Interviewer: The target is antibiotic biosynthesis monooxygenase from Actinomycetes.

Target sequence: MGAATQPFRVMLRMQIKPGMEQDFEKVWRDVGASVTSHPANLGQWLSRSLDEEGVYYIVSDWVDEPRFREFETSRRHLDHRRHLHPYRSDGSMTTMTVVAHLTADPDAPATHRDWEAVK

Starting minibinder: EEEEEEDDDYAIVYFTINGKEYTLILFEEDNGSYYIYIRSKNNGYFFFDAEDPESLLEILKKVFSDLGDEAGKLFLYYLLRYAIRRLRRRRRR

The two are predicted to dock like this:
């Protein structure tokens, strides 16, 4: 395993105002593209909760915490994040270090039958 | 360059309460209201709209109710005044 550093992961949970979900997703694609243009950003995901009405999660991966903190308070980010403010009623943030990442095995010789549920 | 502060519609304040570090970002919105983002170093943040500085102070008091009445209230008052002062443009019109 060649990883010298462990990614810094930010997970944001957001309550979106009722009726504004589709517009929020559209605006997020624009704001999110600005985030992924940052050289220290390793990518991000927007997910809609299936269990909680109007709740969304962002998972955003960064090379390390210091570069995320610099980004978080950068003028470019502050200007772009304001576009999301009208859609959110509240939210929370959790941070973590990614300690392991296992990717799909492109050489795995598996079929659907091998993984059928036991019934 | 010296224009980092001149036309900003936001102020960033770093502070410590009871050994815990916080970042506060205060935005002045186009309609003259305020939006505030507060988080600790690792987690926890809040989104709030407020019409005026008194409303912001009440929000901050509620957020930091665990701080104790005397030191927390006075600190929050000066924190808010400092943040709003940072929002002021340098008379650019």
């Amino acid at each position: 395993m060649g990883a010298a550093t462990q990614p810094f992961r930010v997970m944001l949970r957001m309550q979106i105002k009722p009726g504004m979900e589709q517009d929020f997703e559209k605006v997020w694609r624009d704001v999110g593209a600005s985030v992924t243009s940052h050289p220290a950003n390793l990518g991000q995901w927007l997910s809609r909760s299936l269990d909680e009405e109007g709740v969304y999660y962002i998972v955003s991966d960064w090379v390390d915490e210091p570069r995320f903190r610099e980004f978080e308070t950068s003028r470019r980010h502050l200007d772009h994040r304001r576009h999301l403010h009208p859609y959110r009623s509240d939210g929370s943030m959790t941070t973590m270090t990614v300690v392991a990442h296992l990717t799909a095995d492109p050489d795995a010789p598996a079929t659907h039958r091998d993984w059928e549920a036991v019934k | 360059e010296e224009e980092e502060e001149e036309d900003d519609d936001y102020a960033i304040v770093y502070f410590t309460i009871n050994g815990k570090e916080y970042t506060l970002i205060l935005f002045e919105e186009d309609n003259g209201s305020y939006y505030i983002y507060i988080r600790s170093k690792n987690n926890g943040y809040f989104f709030f709209d407020a019409e005026d500085p008194e409303s912001l102070l009440e929000i901050l008091k509620k957020v930091f109710s665990d701080l104790g009445d005397e030191a927390g209230k006075l600190f929050l008052y000066y924190l808010l005044r400092y943040a709003i002062r940072r929002l002021r443009r340098r008379r650019r019109r």

All structures and binding effects here come from computation rather than measurement.

True or false: the binder edit Glu4→Leu strengthens binding.

Designer: False; predicted binding is essentially unchanged. Neither side chain makes steady contact with the target from this loop. Binder Tyr45 gains a backbone hydrogen bond with target Met93, but the starting design remains the running best.

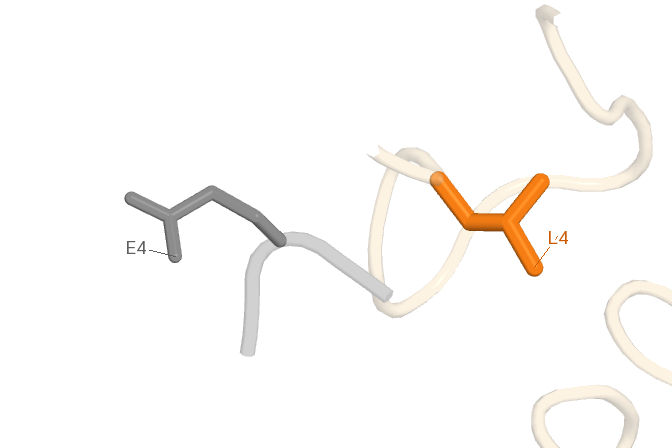
Glu4→Leu, with the old binder laid onto the new pose: old side chains are gray, new ones orange and target residues blue, though none is close enough to draw here. Here and below, any dashes link polar atoms that lie close in one sampled model; the discussion ignores those that don't recur across predictions.

Interviewer: What does Tyr45→Lys do to affinity?

Designer: It leaves predicted affinity about the same, so it is not kept. In the binder's fourth strand, tyrosine rests against target Ser92 and Met93, whereas lysine only grazes them and Gly91. That packing seems dispensable in this pose.

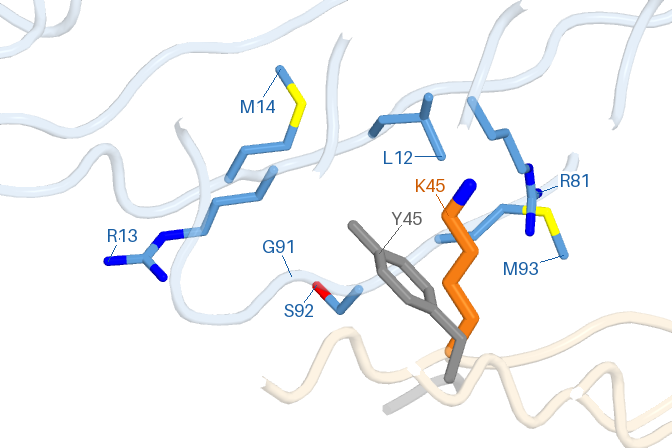
Tyr45→Lys, with target Gly91, Ser92 and Met93.

Interviewer: Does the mutant with Tyr14→Arg, Ile25→Met, Tyr35→Gln and Lys41→Tyr enhance binding?

Designer: No, it reduces predicted binding and is dropped. Beforehand, binder Ile25 lies against target Leu78, binder Tyr35 against target His85, and binder Lys41 makes a backbone hydrogen bond with target Arg69. The mutant cannot be placed reliably, and no single edit can be blamed.

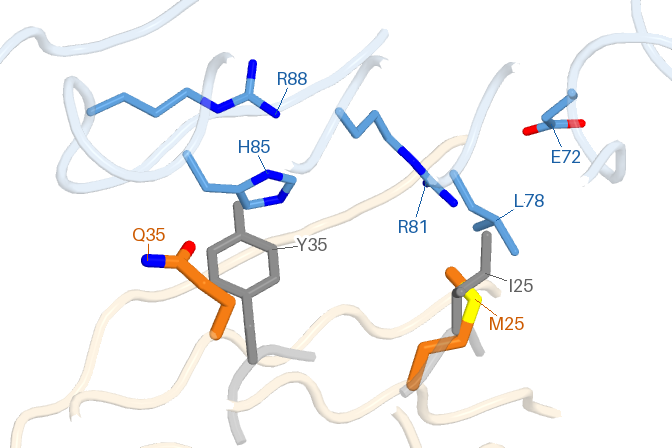
Tyr35→Gln and Ile25→Met, with target Leu78, Arg81 and His85.

Interviewer: Does Phe27→Tyr improve binding?

Designer: Yes, it is predicted to, and it becomes the running best. Phenylalanine in the second strand contacts target Leu78, Arg81, Arg82 and His85, all helical residues. Tyrosine keeps the packing on the last three and hydrogen-bonds to the backbone of target Leu78, so its hydroxyl probably anchors a ring that already fits. Elsewhere, binder Phe46 gains a backbone hydrogen bond with target Gly91, and binder Phe48 settles against target Ser89.

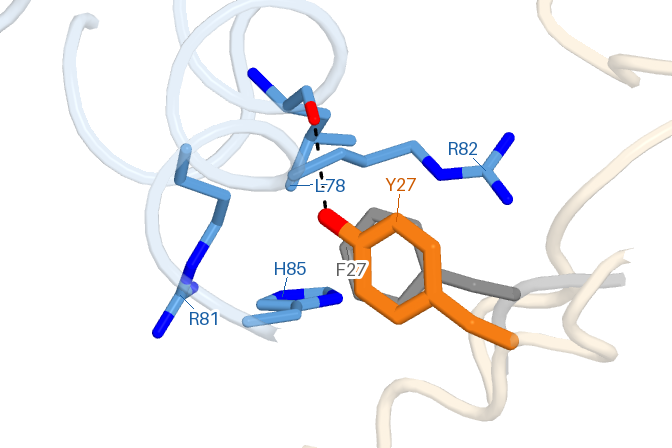
Phe27→Tyr, with target Leu78, Arg81, Arg82 and His85.

Interviewer: Would you expect Phe47→Tyr to loosen the binder's hold?

Designer: No, the modelled hold is about the same, and phenylalanine stays. At this stage it only brushes target Ser89 from the fourth strand. Tyrosine leans on target Asp90 instead, with no evident benefit.

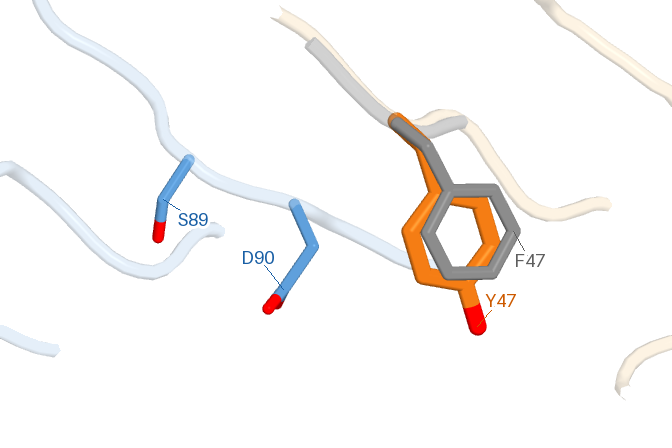
Phe47→Tyr, with target Ser89 and Asp90.

Interviewer: True or false: Tyr10→Trp, Tyr35→Phe, Tyr45→Met and Phe46→Lys together strengthen binding.

Designer: False; predicted binding gets far weaker, with no dependable pose, so none is kept. Binder Phe46 sits against target Leu12, Gly91 and Ser92, where a charged lysine may fit poorly. Phenylalanine at binder position 35 also lacks the hydroxyl for bonding to target Arg88. Either could contribute, but neither is isolated.

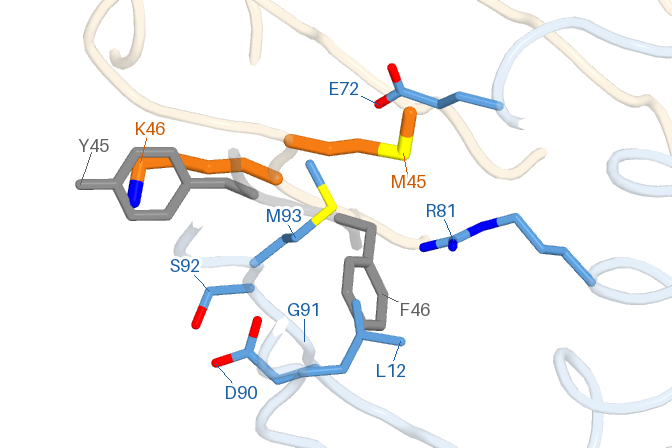
Phe46→Lys and Tyr45→Met, with target Leu12, Gly91, Ser92 and Met93.

Interviewer: What do Glu28→Ala, Asn42→Trp, Phe47→Arg and Phe48→Tyr do to affinity?

Designer: They reduce computed affinity sharply and are dropped. In the running best, binder Asn42 hydrogen-bonds from a loop to target Thr95, and binder Phe48 covers target Arg88, Ser89 and Asp90. Those contacts may be disturbed, but the mutant's position is too uncertain to tell.

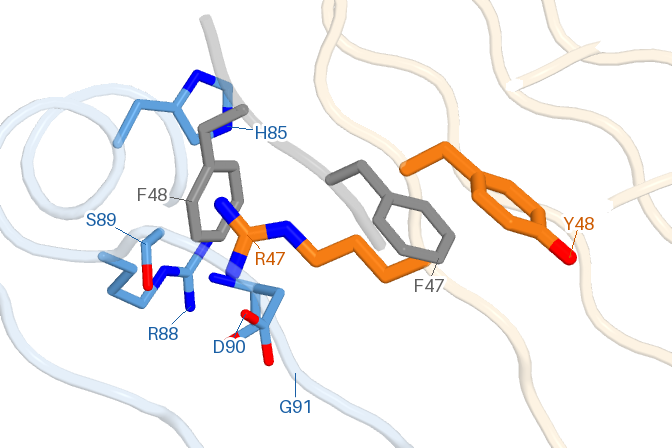
Phe48→Tyr and Phe47→Arg, laid onto the earlier design's pose, with target Arg88, Ser89 and Asp90.

Interviewer: Does the Tyr37→Pro mutant enhance binding?

Designer: No, it greatly reduces predicted binding, so tyrosine stays. From the third strand it hydrogen-bonds to target Glu72. Proline cannot make that bond and lacks the backbone amide hydrogen used in strand pairing. No reliable pose emerges, perhaps because the binder's own sheet is distorted.

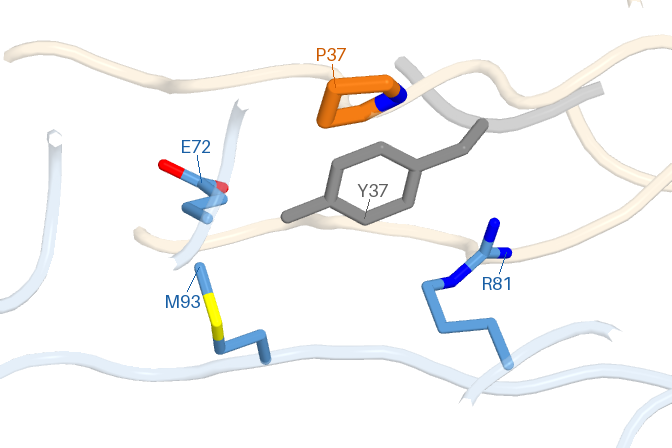
Tyr37→Pro, with target Glu72, Arg81 and Met93.

Interviewer: Does Phe48→Leu improve binding?

Designer: No, it is roughly neutral in the prediction and is not kept. The fourth-strand ring lies across target Arg88, Ser89 and Asp90. Leucine instead meets target His85 and pairs its backbone with target Ser89, which looks like an even trade.

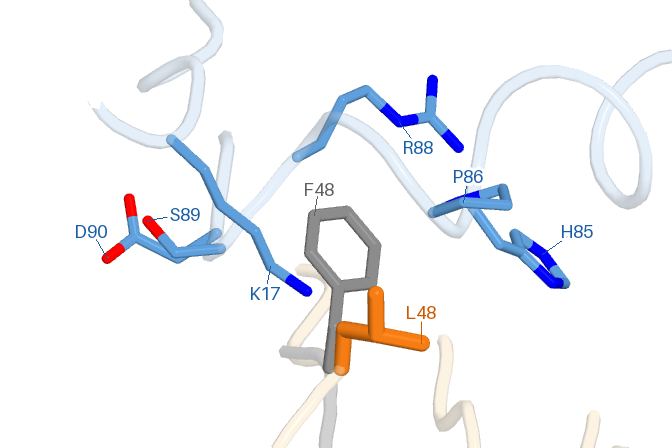
Phe48→Leu, with target His85, Arg88, Ser89 and Asp90.

Interviewer: Would you expect Glu29→Arg to loosen the hold?

Designer: Yes, the modelled hold loosens greatly, so glutamate stays. From the second strand it forms a salt bridge with target Arg82 and a hydrogen bond with target His85. The mutant has no trustworthy pose, but reversing the charge probably turns attraction into repulsion.

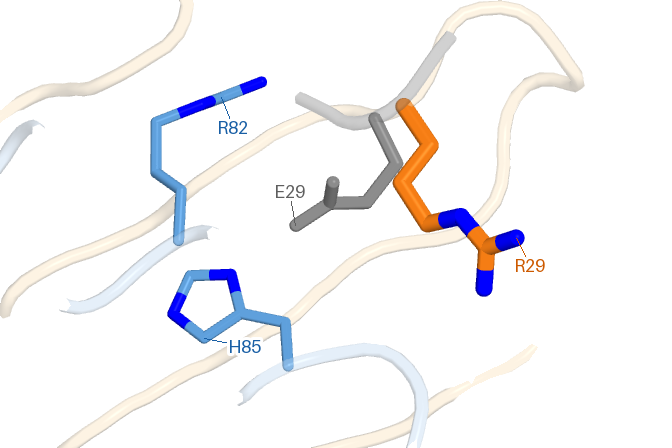
Glu29→Arg, with target Arg82 and His85.

Interviewer: True or false: Tyr10→Lys strengthens binding.

Designer: False; predicted binding gets weaker, and the edit is dropped. The first-strand tyrosine rests on target Leu78. Lysine's placement is uncertain, but it plausibly covers that leucine less well and brings positive charge toward an arginine-rich surface.

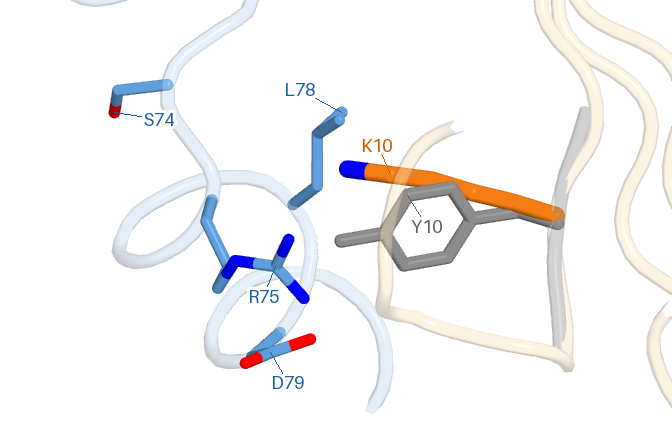
Tyr10→Lys, laid onto the earlier design's pose, with target Arg75, Leu78 and Asp79.

Interviewer: What do Asp9→Glu, Tyr27→Ile, Glu29→Asp and Phe46→Arg do to affinity?

Designer: They cut predicted affinity steeply and are all discarded. Isoleucine cannot reproduce binder Tyr27's hydrogen bond, and arginine replaces a ring lying on target Leu12. Both acids that pair with target Arg82 also change length. With several edits and no credible pose, the cause is unresolved.

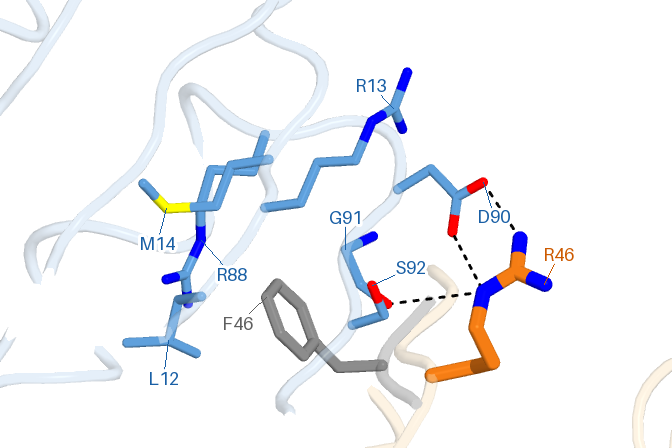
Phe46→Arg, with target Leu12, Gly91 and Ser92.

Interviewer: Does the mutant with Asp9→Gly, Tyr35→Phe, Asn42→Lys and Tyr45→Met enhance binding?

Designer: No, computed binding is about unaltered, and the running best stands. Glycine swaps a salt bridge to target Arg82 for a backbone hydrogen bond. Phenylalanine touches target His85 and Arg88 without the former hydrogen bond, lysine loses target Thr95, and methionine gains packing and backbone pairing with target Met93. The pose shifts, and gains may offset losses.

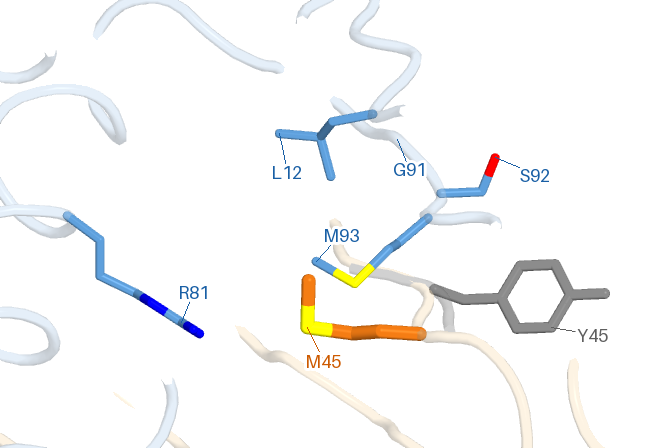
Tyr45→Met, with target Gly91, Ser92 and Met93.

Interviewer: Does Arg39→Met improve binding?

Designer: Yes, predicted binding improves greatly, and the edit joins Phe27→Tyr in the running best. The third-strand arginine forms a salt bridge with target Glu72, but also sits close to the positive target Arg69. Methionine still lies against target Glu72 and carries no charge, so relieving repulsion probably outweighs losing the bridge. The pose shifts too: binder Tyr27 gains a hydrogen bond to target Arg81, and binder Tyr35 one to the backbone of target Arg88, while binder Tyr37 loses its bond to target Glu72.

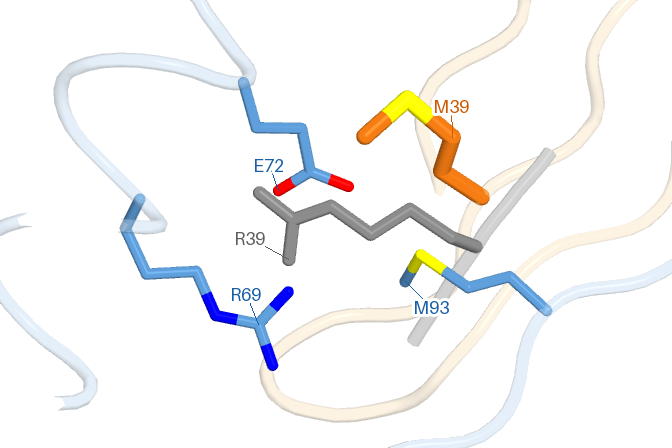
Arg39→Met, with target Arg69, Glu72 and Met93.

Interviewer: Would you expect Tyr45→Leu to loosen the hold?

Designer: Yes, the predicted hold loosens greatly, and the running best stands. Tyrosine now contacts both target Glu72 and Met93. Leucine keeps the packing and backbone pairing with target Met93 but loses target Glu72. Binder Tyr27 also loses its bond to target Arg81, and binder Glu29 its contacts with target His85, so the ring may help seat this design.

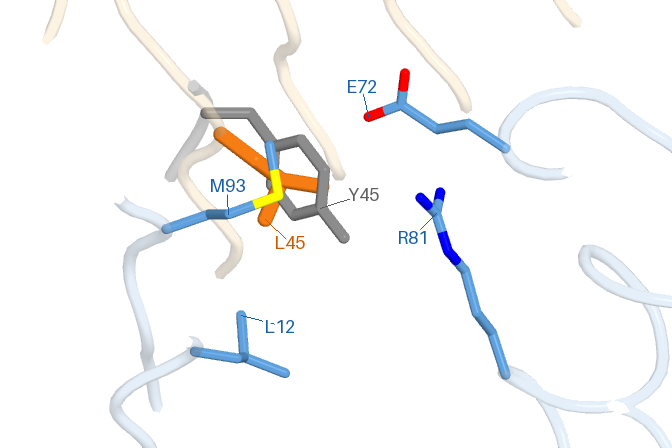
Tyr45→Leu, with target Glu72, Arg81 and Met93.

Interviewer: True or false: Phe47→Leu strengthens binding.

Designer: False; modelled binding gets far weaker, so phenylalanine stays. In the current pose it touches target Met14, Arg88, Asp90 and Gly91, and pairs its backbone with that glycine. Leucine retains only target Arg88. The binder shifts, and its Tyr27 loses its hydrogen bonds. A broad, flat ring seems to fill this site better than a branched chain.

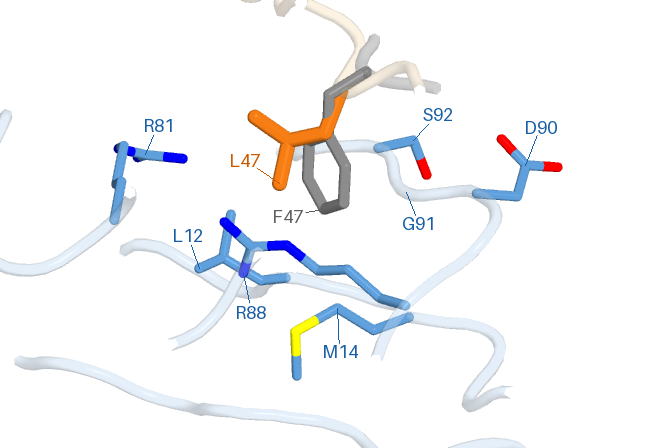
Phe47→Leu, with target Met14, Arg88, Asp90 and Gly91.

Interviewer: What do Glu5→Leu, Glu29→Asp, Tyr37→His and Tyr45→Leu do to affinity?

Designer: They lower predicted affinity greatly, leave the pose uncertain and are dropped. Binder Tyr37 now hydrogen-bonds to target Arg81, His85 and Arg88, while binder Glu29 engages target Arg82 and His85. Shorter side chains may not reach those partners. Tyr45→Leu is already costly alone, though, so the other edits' share is unknown.

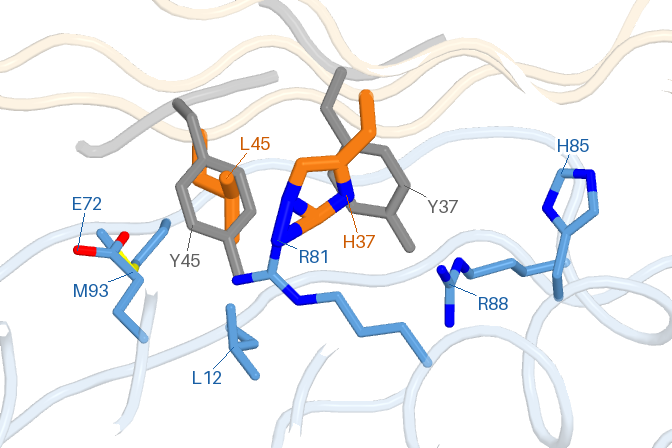
Tyr45→Leu and Tyr37→His, with target Glu72, Arg81, His85, Arg88 and Met93.

Interviewer: Does the mutant with Asp9→Gly, Met39→Glu, Tyr45→Leu and Asp49→Ala enhance binding?

Designer: Yes, it enhances predicted binding and becomes the running best. Binder Glu39 forms a salt bridge with target Arg69, although it lies near the like-charged target Glu72. Glycine gives up the salt bridge with target Arg82. Alanine, in the fourth strand, gives up one with target Lys17 but keeps backbone pairing with target Ser89. Leucine again holds target Met93. Elsewhere, binder Phe47 gains contact with target Leu12, and binder Glu29 loses its bridge to target Arg82.

The new salt bridge may help, but no edit can be credited alone. The contacts do not clearly explain why Tyr45→Leu is tolerated in this company.

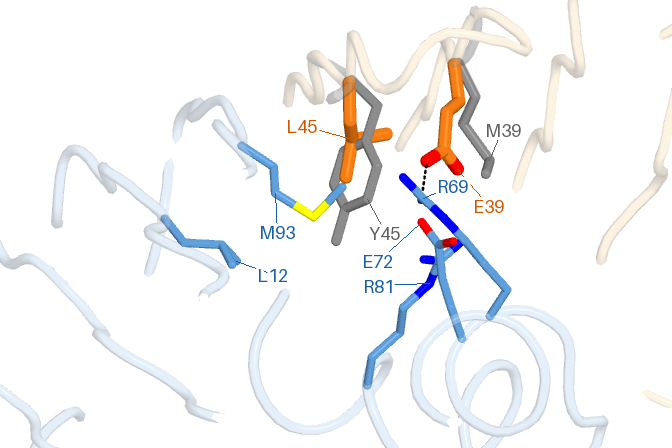
Tyr45→Leu and Met39→Glu, with target Arg69, Glu72 and Met93.

Interviewer: Which design is best overall?

Designer: That last mutant, which carries Asp9→Gly, Phe27→Tyr, Arg39→Glu, Tyr45→Leu and Asp49→Ala relative to the start. It is predicted to bind far better than the starting design, with a confidently modelled interface.

Final sequence: EEEEEEDDGYAIVYFTINGKEYTLILYEEDNGSYYIYIESKNNGLFFFAAEDPESLLEILKKVFSDLGDEAGKLFLYYLLRYAIRRLRRRRRR

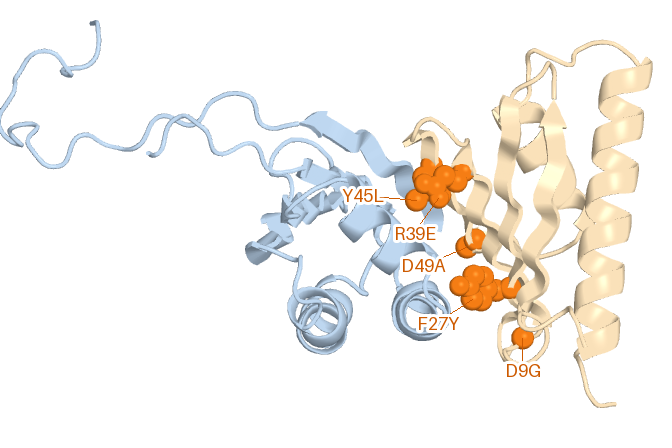
The whole final complex, with the target pale blue, the binder pale orange and side chains that differ from the start as orange spheres.

Interviewer: What does this target want from a binder?

Designer: Along the target's helical surface, the predictions favor tyrosines that both pack and hydrogen-bond. Binder Tyr27 is the clearest case, bonding to target Arg81 and the backbone of target Leu78. Binder Tyr35 and Tyr37 engage target His85 and Arg88, while binder Tyr10 and Ile25 cover target Leu78.

Along the target's strand, they favor backbone pairing from binder positions 45, 47 and 49 to target Met93, Gly91 and Ser89, with an aromatic ring at 47. The best side chain at 45 depends on the surrounding design.

For charge, they favor glutamate at binder position 29, and either methionine at 39 or glutamate there with its accompanying edits. They disfavor arginine at 29 or 39, lysine at 10, proline in the strand at 37, and shrinking binder Phe47 to leucine.